Mutating a minibinder against a thioesterase domain

The binder covers a patch of β-strands and adjoining loops on a thioesterase domain-containing protein from Pseudomonadota. This surface mixes nonpolar side chains with threonines, an aspartate and arginines. All structures and outcomes described here are computed, and none is confirmed by experiment.

Target sequence: MPSQPDTEFGIDDARRILGEVFAPWVQDLNLTVERIEHVQPADVADWQPGALLRMPFSERLCRNGGVVCGQALMALADTAMVIANLAANRGYRPMTTVDQTTHFMRAVSSSDVLADARVVRLGRTMSFGHVTLLSATDNKQVAMVSSAFAMLPG

Starting binder: SIVEEIKKLIEEFKENAGDQEKALEAIKEIIEKLIELIDNGQVSEAIELKDELLSAMRENDDFDEESLEVIVMAFQRLRIKLQQAQQ

The binder has 87 residues, so every residue numbered higher belongs to the target. It approaches with helix 3, helix 4 and the loop between them. Each variant is compared with the parent sequence, the best design so far, and replaces it only if predicted to be better.

1. K50R/I71V/V72N/F75M is flagged as probably binding far more loosely than the parent sequence. In the parent, binder Lys50 forms a salt bridge with target Asp99 and a hydrogen bond with Thr101, while Val72 and Phe75 rest on Thr96 and Val98. The variant has no reliable pose, so the loss cannot be traced to one contact.

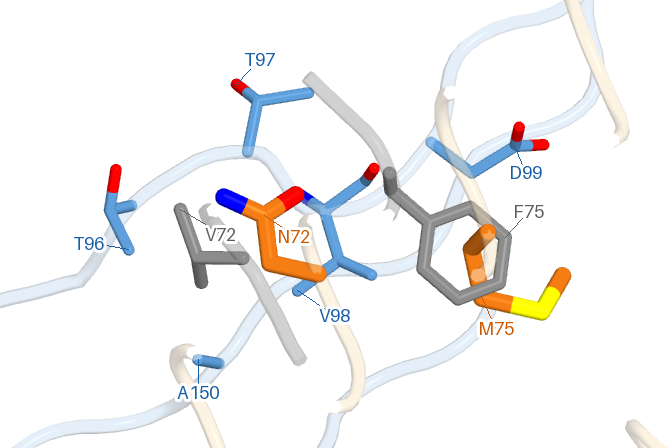
V72N and F75M near target Thr96, Val98 and Asp99, with old side chains in gray, new ones in orange and target residues in blue. Throughout, dashed lines are the polar contacts of just the one model drawn; the discussion ignores those that don't recur across predictions.

2. For R58M/E69M, the prediction in a word is better. Met58, in helix 3, keeps the arginine's contacts with target Arg121 and Phe128 and adds Val120. A flexible nonpolar chain plausibly suits this patch while removing a positive charge beside Arg121. Met69 only grazes Leu152, though its share is not tested separately. Both mutations are carried forward.

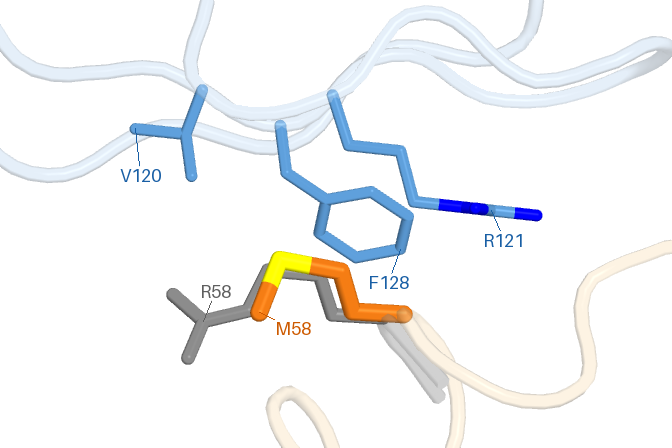
R58M beside target Val120, Arg121 and Phe128.

3. The model estimates that K50R/M58W/D62E/R79Y greatly diminishes binding. No dependable pose emerges. The mutations disturb Lys50, the packing of Met58, the salt bridge from loop residue Asp62 to target Arg124, and the hydrogen bond from Arg79 to the Val98 backbone. K50R is shared with variant 1 but is isolated in neither.

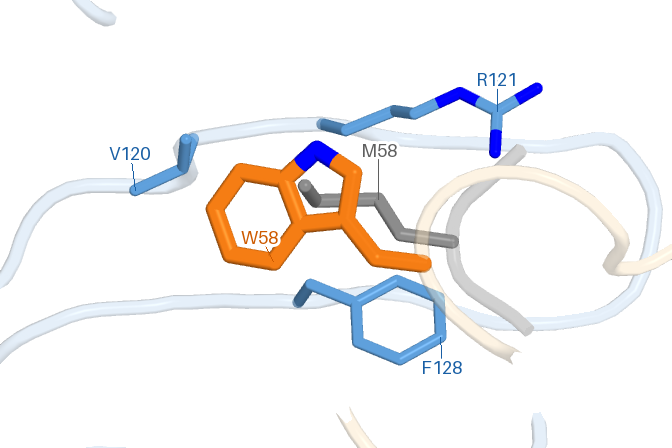
M58W beside target Val120, Arg121 and Phe128.

4. Introduced into the parent sequence, D19N/E29Q/I38V/D51Q is a predicted improvement for binding. Positions 19, 29 and 38 have no steady target contact before or after. In helix 3, Asp51 only brushes target Thr101, whereas the longer, neutral Gln51 hydrogen-bonds to it. That bond is the likeliest explanation, although the other mutations may contribute. All four are carried forward.

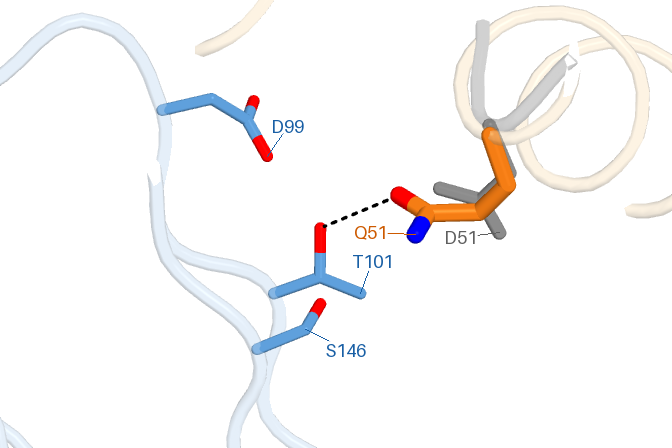
D51Q near target Asp99, Thr101 and Ser146.

5. Q51R/M57V/M69Q/I71A is flagged as probably much weaker than its parent. Arg51 gives up the bond to target Thr101, the short Val57 withdraws from Phe128 and hardly reaches Met126, and Ala71 loses a light contact with Val98. Gln69 still skims Leu152. Binder Asp61 also loses its bonds to Arg121 and Thr125, and new contacts elsewhere apparently fail to compensate.

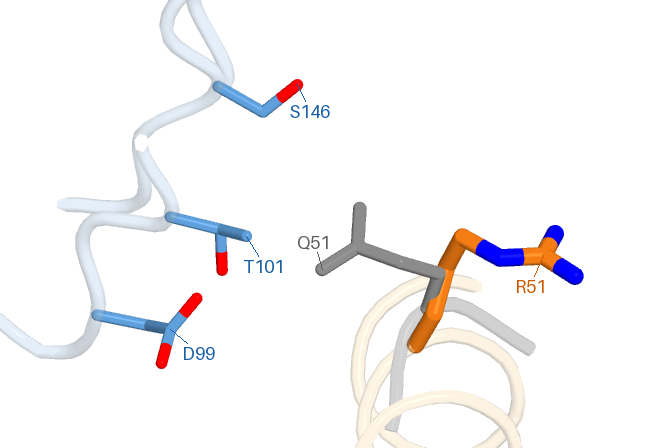
Q51R near target Asp99, Thr101 and Ser146.

6. The computed verdict on D39E/D62E is neutral. Position 39 makes no steady target contact, and Glu62 preserves the salt bridge to target Arg124. In this background, either acidic side chain seems to serve. The parent sequence is retained.

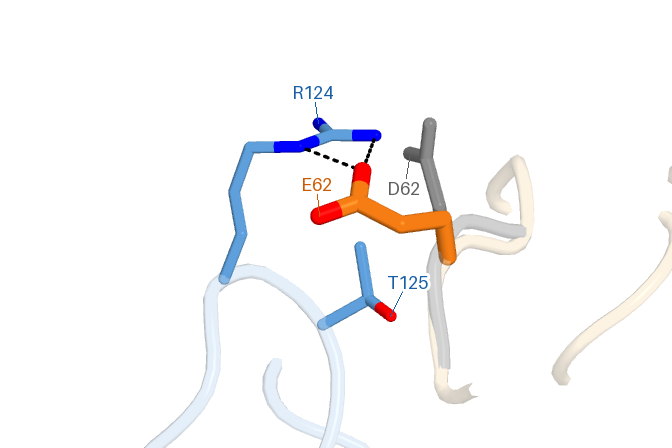
D62E beside target Arg124 and Thr125.

7. By the model's estimate, F63I/F75R sharply reduces binding. In the parent, loop residue Phe63 lightly touches target Arg124 and Thr125, and Phe75 lies against Val98 and Asp99. A charged arginine may be a poor cover for valine, but the variant cannot be placed with confidence and either mutation could be responsible.

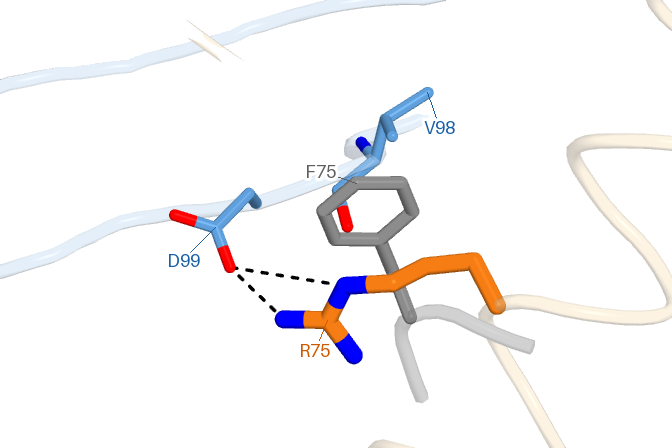
F75R near target Val98 and Asp99.

8. Added to the parent sequence, E32D/D61Y/Q76K/I80Q is expected to improve binding. None of the new residues contacts the target steadily, and Tyr61 gives up the aspartate's salt bridge to Arg121, hydrogen bond to Thr125 and packing on Met126. Binder Leu68 and Phe75 also lose some packing. Neighboring Asp62, however, now lies against target Arg124 and adds hydrogen bonds involving the backbone of each residue. The gain may therefore be indirect, arising from a better-seated loop. All four mutations are carried forward.

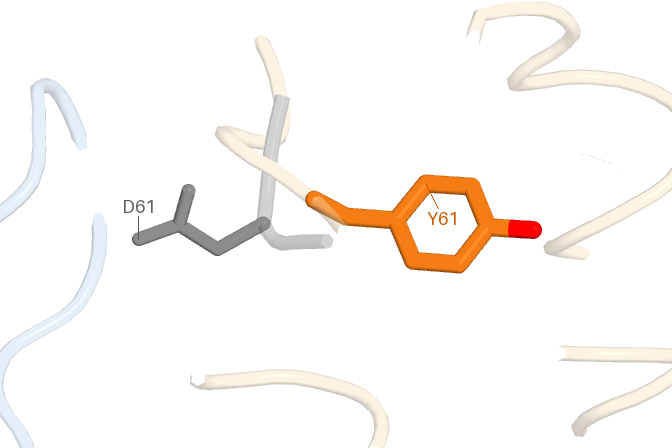
D61Y with the old binder laid onto the new pose, where no target residue is close enough to be drawn.

9. D62A/R79M is flagged as probably far looser than the parent sequence. Ala62 has no carboxylate, and the salt bridge and hydrogen bonds to target Arg124 give way to a glancing contact. The side chain of Met79 cannot donate the arginine's hydrogen bond to the Val98 backbone. Two polar anchors disappear together, along with the packing of binder Ile71 on Met126.

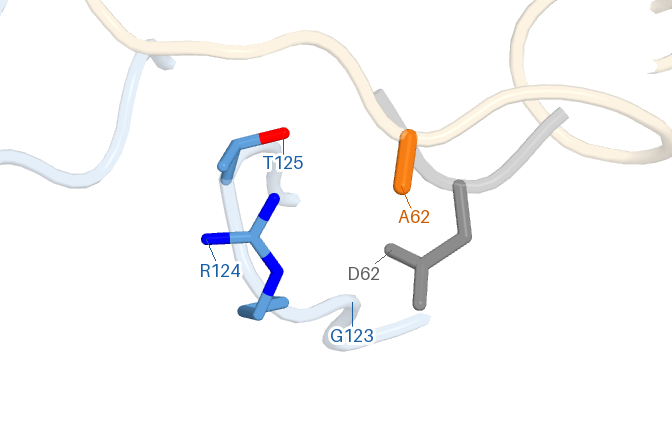
D62A beside target Gly123, Arg124 and Thr125.

10. For M57L/F63R/F75Y/R79A, the prediction is much worse. Leu57 packs against target Phe128 instead of Met126, and Ala79 loses the bond to Val98. Arg63 adds a backbone hydrogen bond to Arg124 and Tyr75 adds contact with Asp99, but binder Met58 leaves Val120 and Ile71 leaves Met126. New contacts need not repay the loss of established ones.

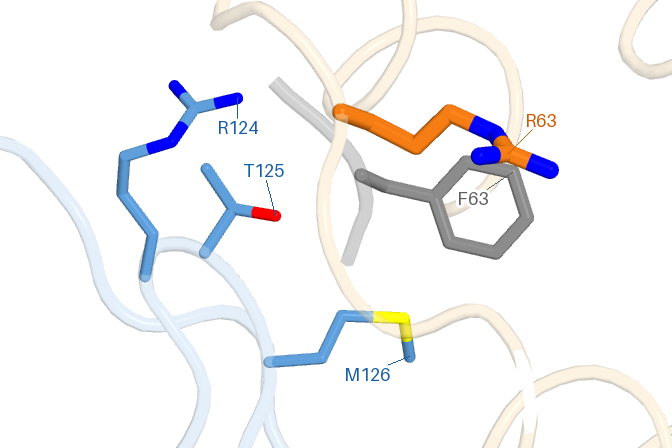
F63R beside target Arg124, Thr125 and Met126.

11. The model estimates that Q20N/M58F/L68F/I71L weakens binding greatly. Phe58 trades target Val120 for Leu122, Gly123 and Met126, while Phe68 spreads over Met95, Thr96 and Ala150 through Leu152. Asn20 and Leu71 lose contact with the target. The pose shifts, breaking the hydrogen bonds from Gln51 to Thr101 and from Asp62 to Arg124. The bulky rings may be pushing the binder out of register.

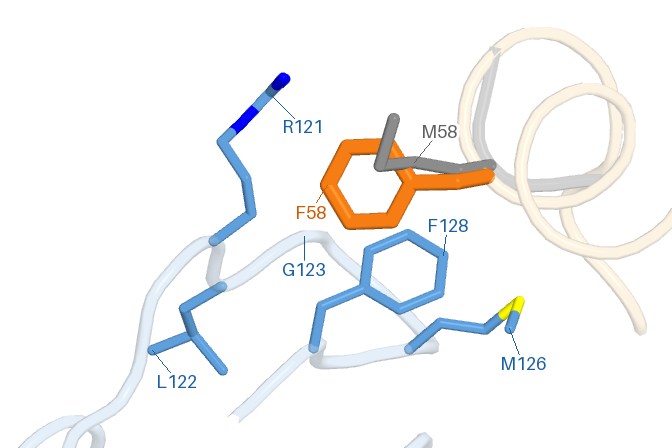
M58F near target Arg121, Met126 and Phe128, with the old binder laid onto the new pose.

12. Introduced together, Q51K/D62Y/E65I/L68H are a large predicted setback. They replace the partners of target Thr101 and Arg124, along with Glu65, which rests on Pro153, and Leu68, which rests on Thr125 and Ala150. No trustworthy pose remains to show which change matters most.

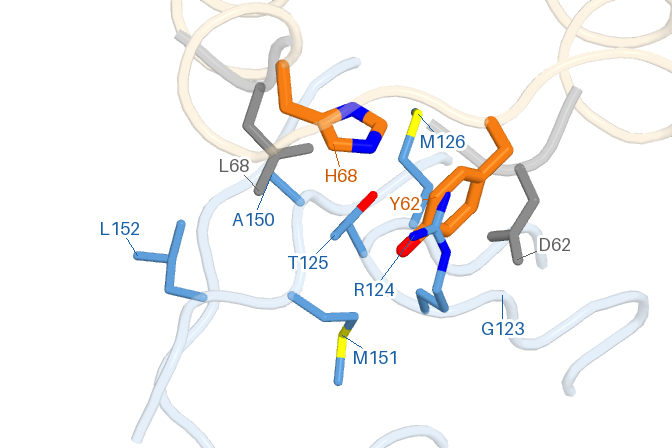
L68H and D62Y near target Arg124, Thr125 and Ala150, with the variant laid onto the earlier design's pose.

13. M57L/K76Q is flagged as probably binding much more weakly. Position 76 has no steady target contact either way, which points toward Leu57 without proving it responsible. As in variant 10, it moves from target Met126 to Phe128, and Met58 and Ile71 lose packing. Asp62 also loses a hydrogen bond to Arg124. Valine fares poorly here too, suggesting that the site favors methionine's long, unbranched chain.

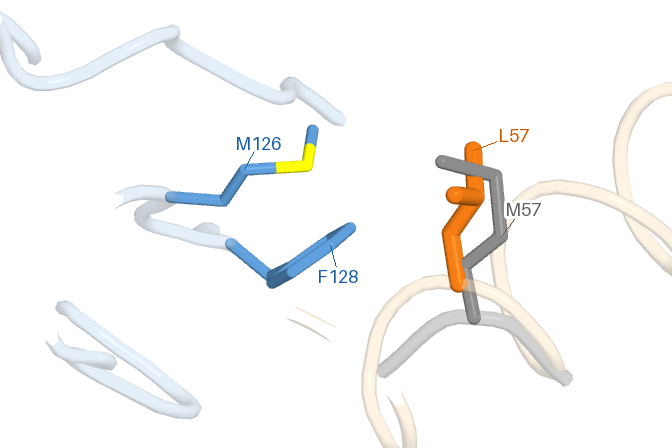
M57L beside target Met126 and Phe128.

14. The computed verdict on Q20N/M58A/Y61D/D64N is worse. Ala58 keeps the backbone bond to target Arg121 but no longer packs against it or Val120, and Asn20 and Asn64 lose faint contacts with the target loop. The restored Asp61 engages Gly123 through Met126, while Asp62 loses its hydrogen bonds and packing with Arg124. This mirrors variant 8 and suggests that the two aspartates compete for the same loop.

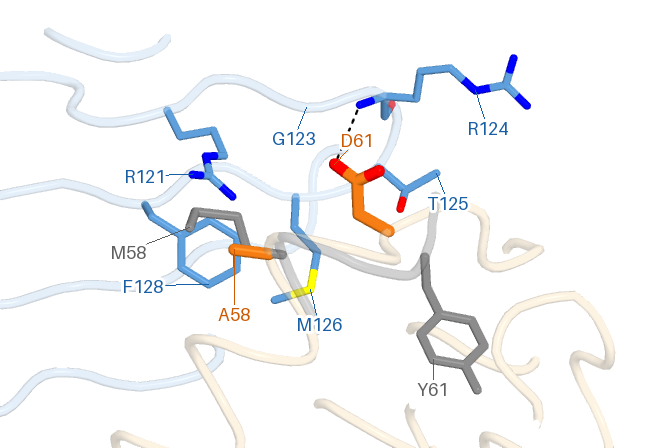
Y61D and M58A near target Arg121, Arg124, Thr125 and Phe128.

15. The model estimates that Q20R/K50S/F63L/R79F greatly diminishes binding. It finds no convincing pose. Serine cannot reproduce the salt bridge from Lys50 to target Asp99, nor phenylalanine the hydrogen bond from Arg79 to Val98. The effects of Arg20 and Leu63, near the target's Arg124 loop, cannot be separated from these losses.

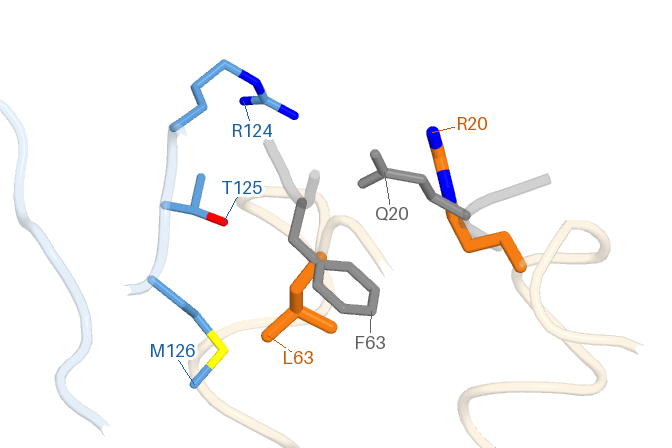
F63L and Q20R near target Arg124, Thr125 and Met126.

16. In the parent sequence, Q51M/F75Y is a major predicted setback. Met51 loses the hydrogen bond to target Thr101, while Tyr75 keeps Val98 and adds Asp99. Helix 3 appears to resettle: Leu54 gains Phe128 and Ala148, but Met57 leaves Met126, and Met58 loses Val120 and its backbone bond to Arg121. This fits a positioning role for Gln51, although the tyrosine may also contribute.

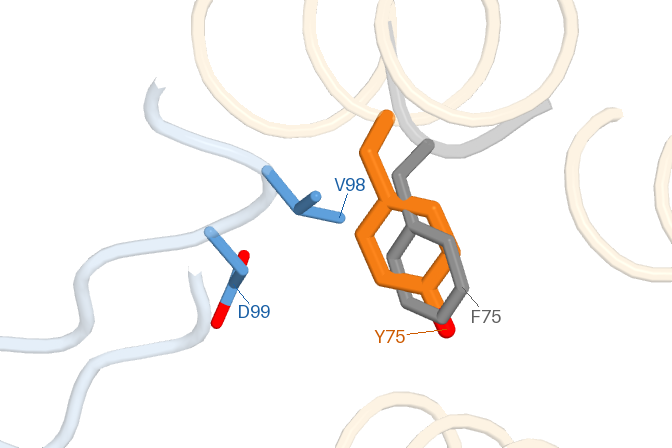
F75Y beside target Val98 and Asp99.

17. D62N/R79I is flagged as probably far looser than its parent. Asn62 resembles aspartate in shape but lacks its charge, and only skims target Arg124 and Thr125. Ile79 loses the hydrogen bond to Val98, and Ile71 slips off Met126. As in variant 9, both anchors go at once, so their separate worth is unknown.

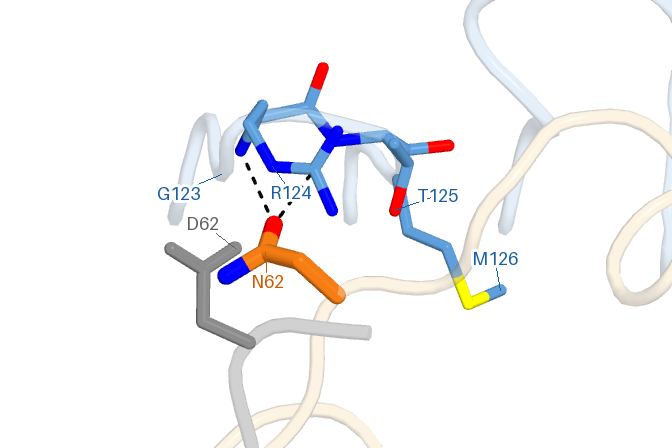
D62N beside target Gly123, Arg124, Thr125 and Met126.

The best design is variant 8, which accumulates R58M/E69M, D19N/E29Q/I38V/D51Q and E32D/D61Y/Q76K/I80Q. It has a confidently modelled interface and is predicted to bind far better than the starting binder.

Final binder: SIVEEIKKLIEEFKENAGNQEKALEAIKQIIDKLIELVDNGQVSEAIELKQELLSAMMENYDFDEESLMVIVMAFKRLRQKLQQAQQ

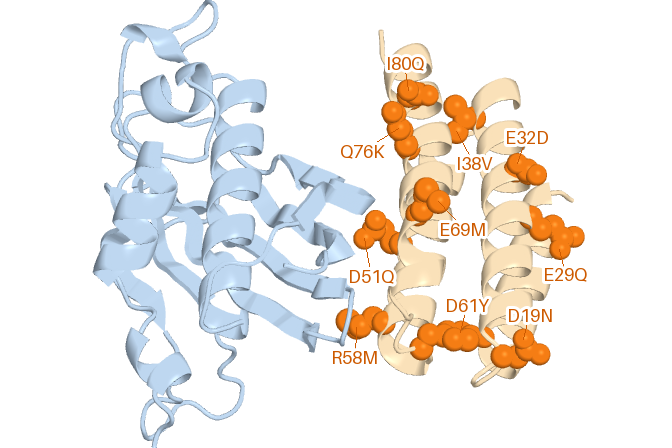
The final complex, with the target in pale blue, the binder in pale orange and side chains that differ from the start as orange spheres.

The predictions favor polar anchors around a nonpolar center, although grouped mutations leave each preference an inference. On the target's strands, Asp99 and Thr101 pair with binder Lys50, Thr101 also takes a neutral hydrogen-bonding partner in Gln51, and the Val98 backbone accepts a bond from Arg79. Target Arg124 calls for an acid at position 62, apparently best seated without a competing aspartate at 61, while the backbone of Phe63 bonds to Thr125.

Between these anchors, the predictions favor flexible methionines at 57 and 58 against target Met126, Val120 and Phe128. Helix 4 completes the packing, with Leu68 on Ala150, Ile71 on Met126, Val72 on Thr96 and Phe75 on Val98. The changes to avoid, on these predictions, are branched residues at 57, bulky rings at 58 and 68, a shortened side chain at 58, positive or nonpolar replacements for Gln51, and combinations that strip the charges from positions 50, 62 and 79.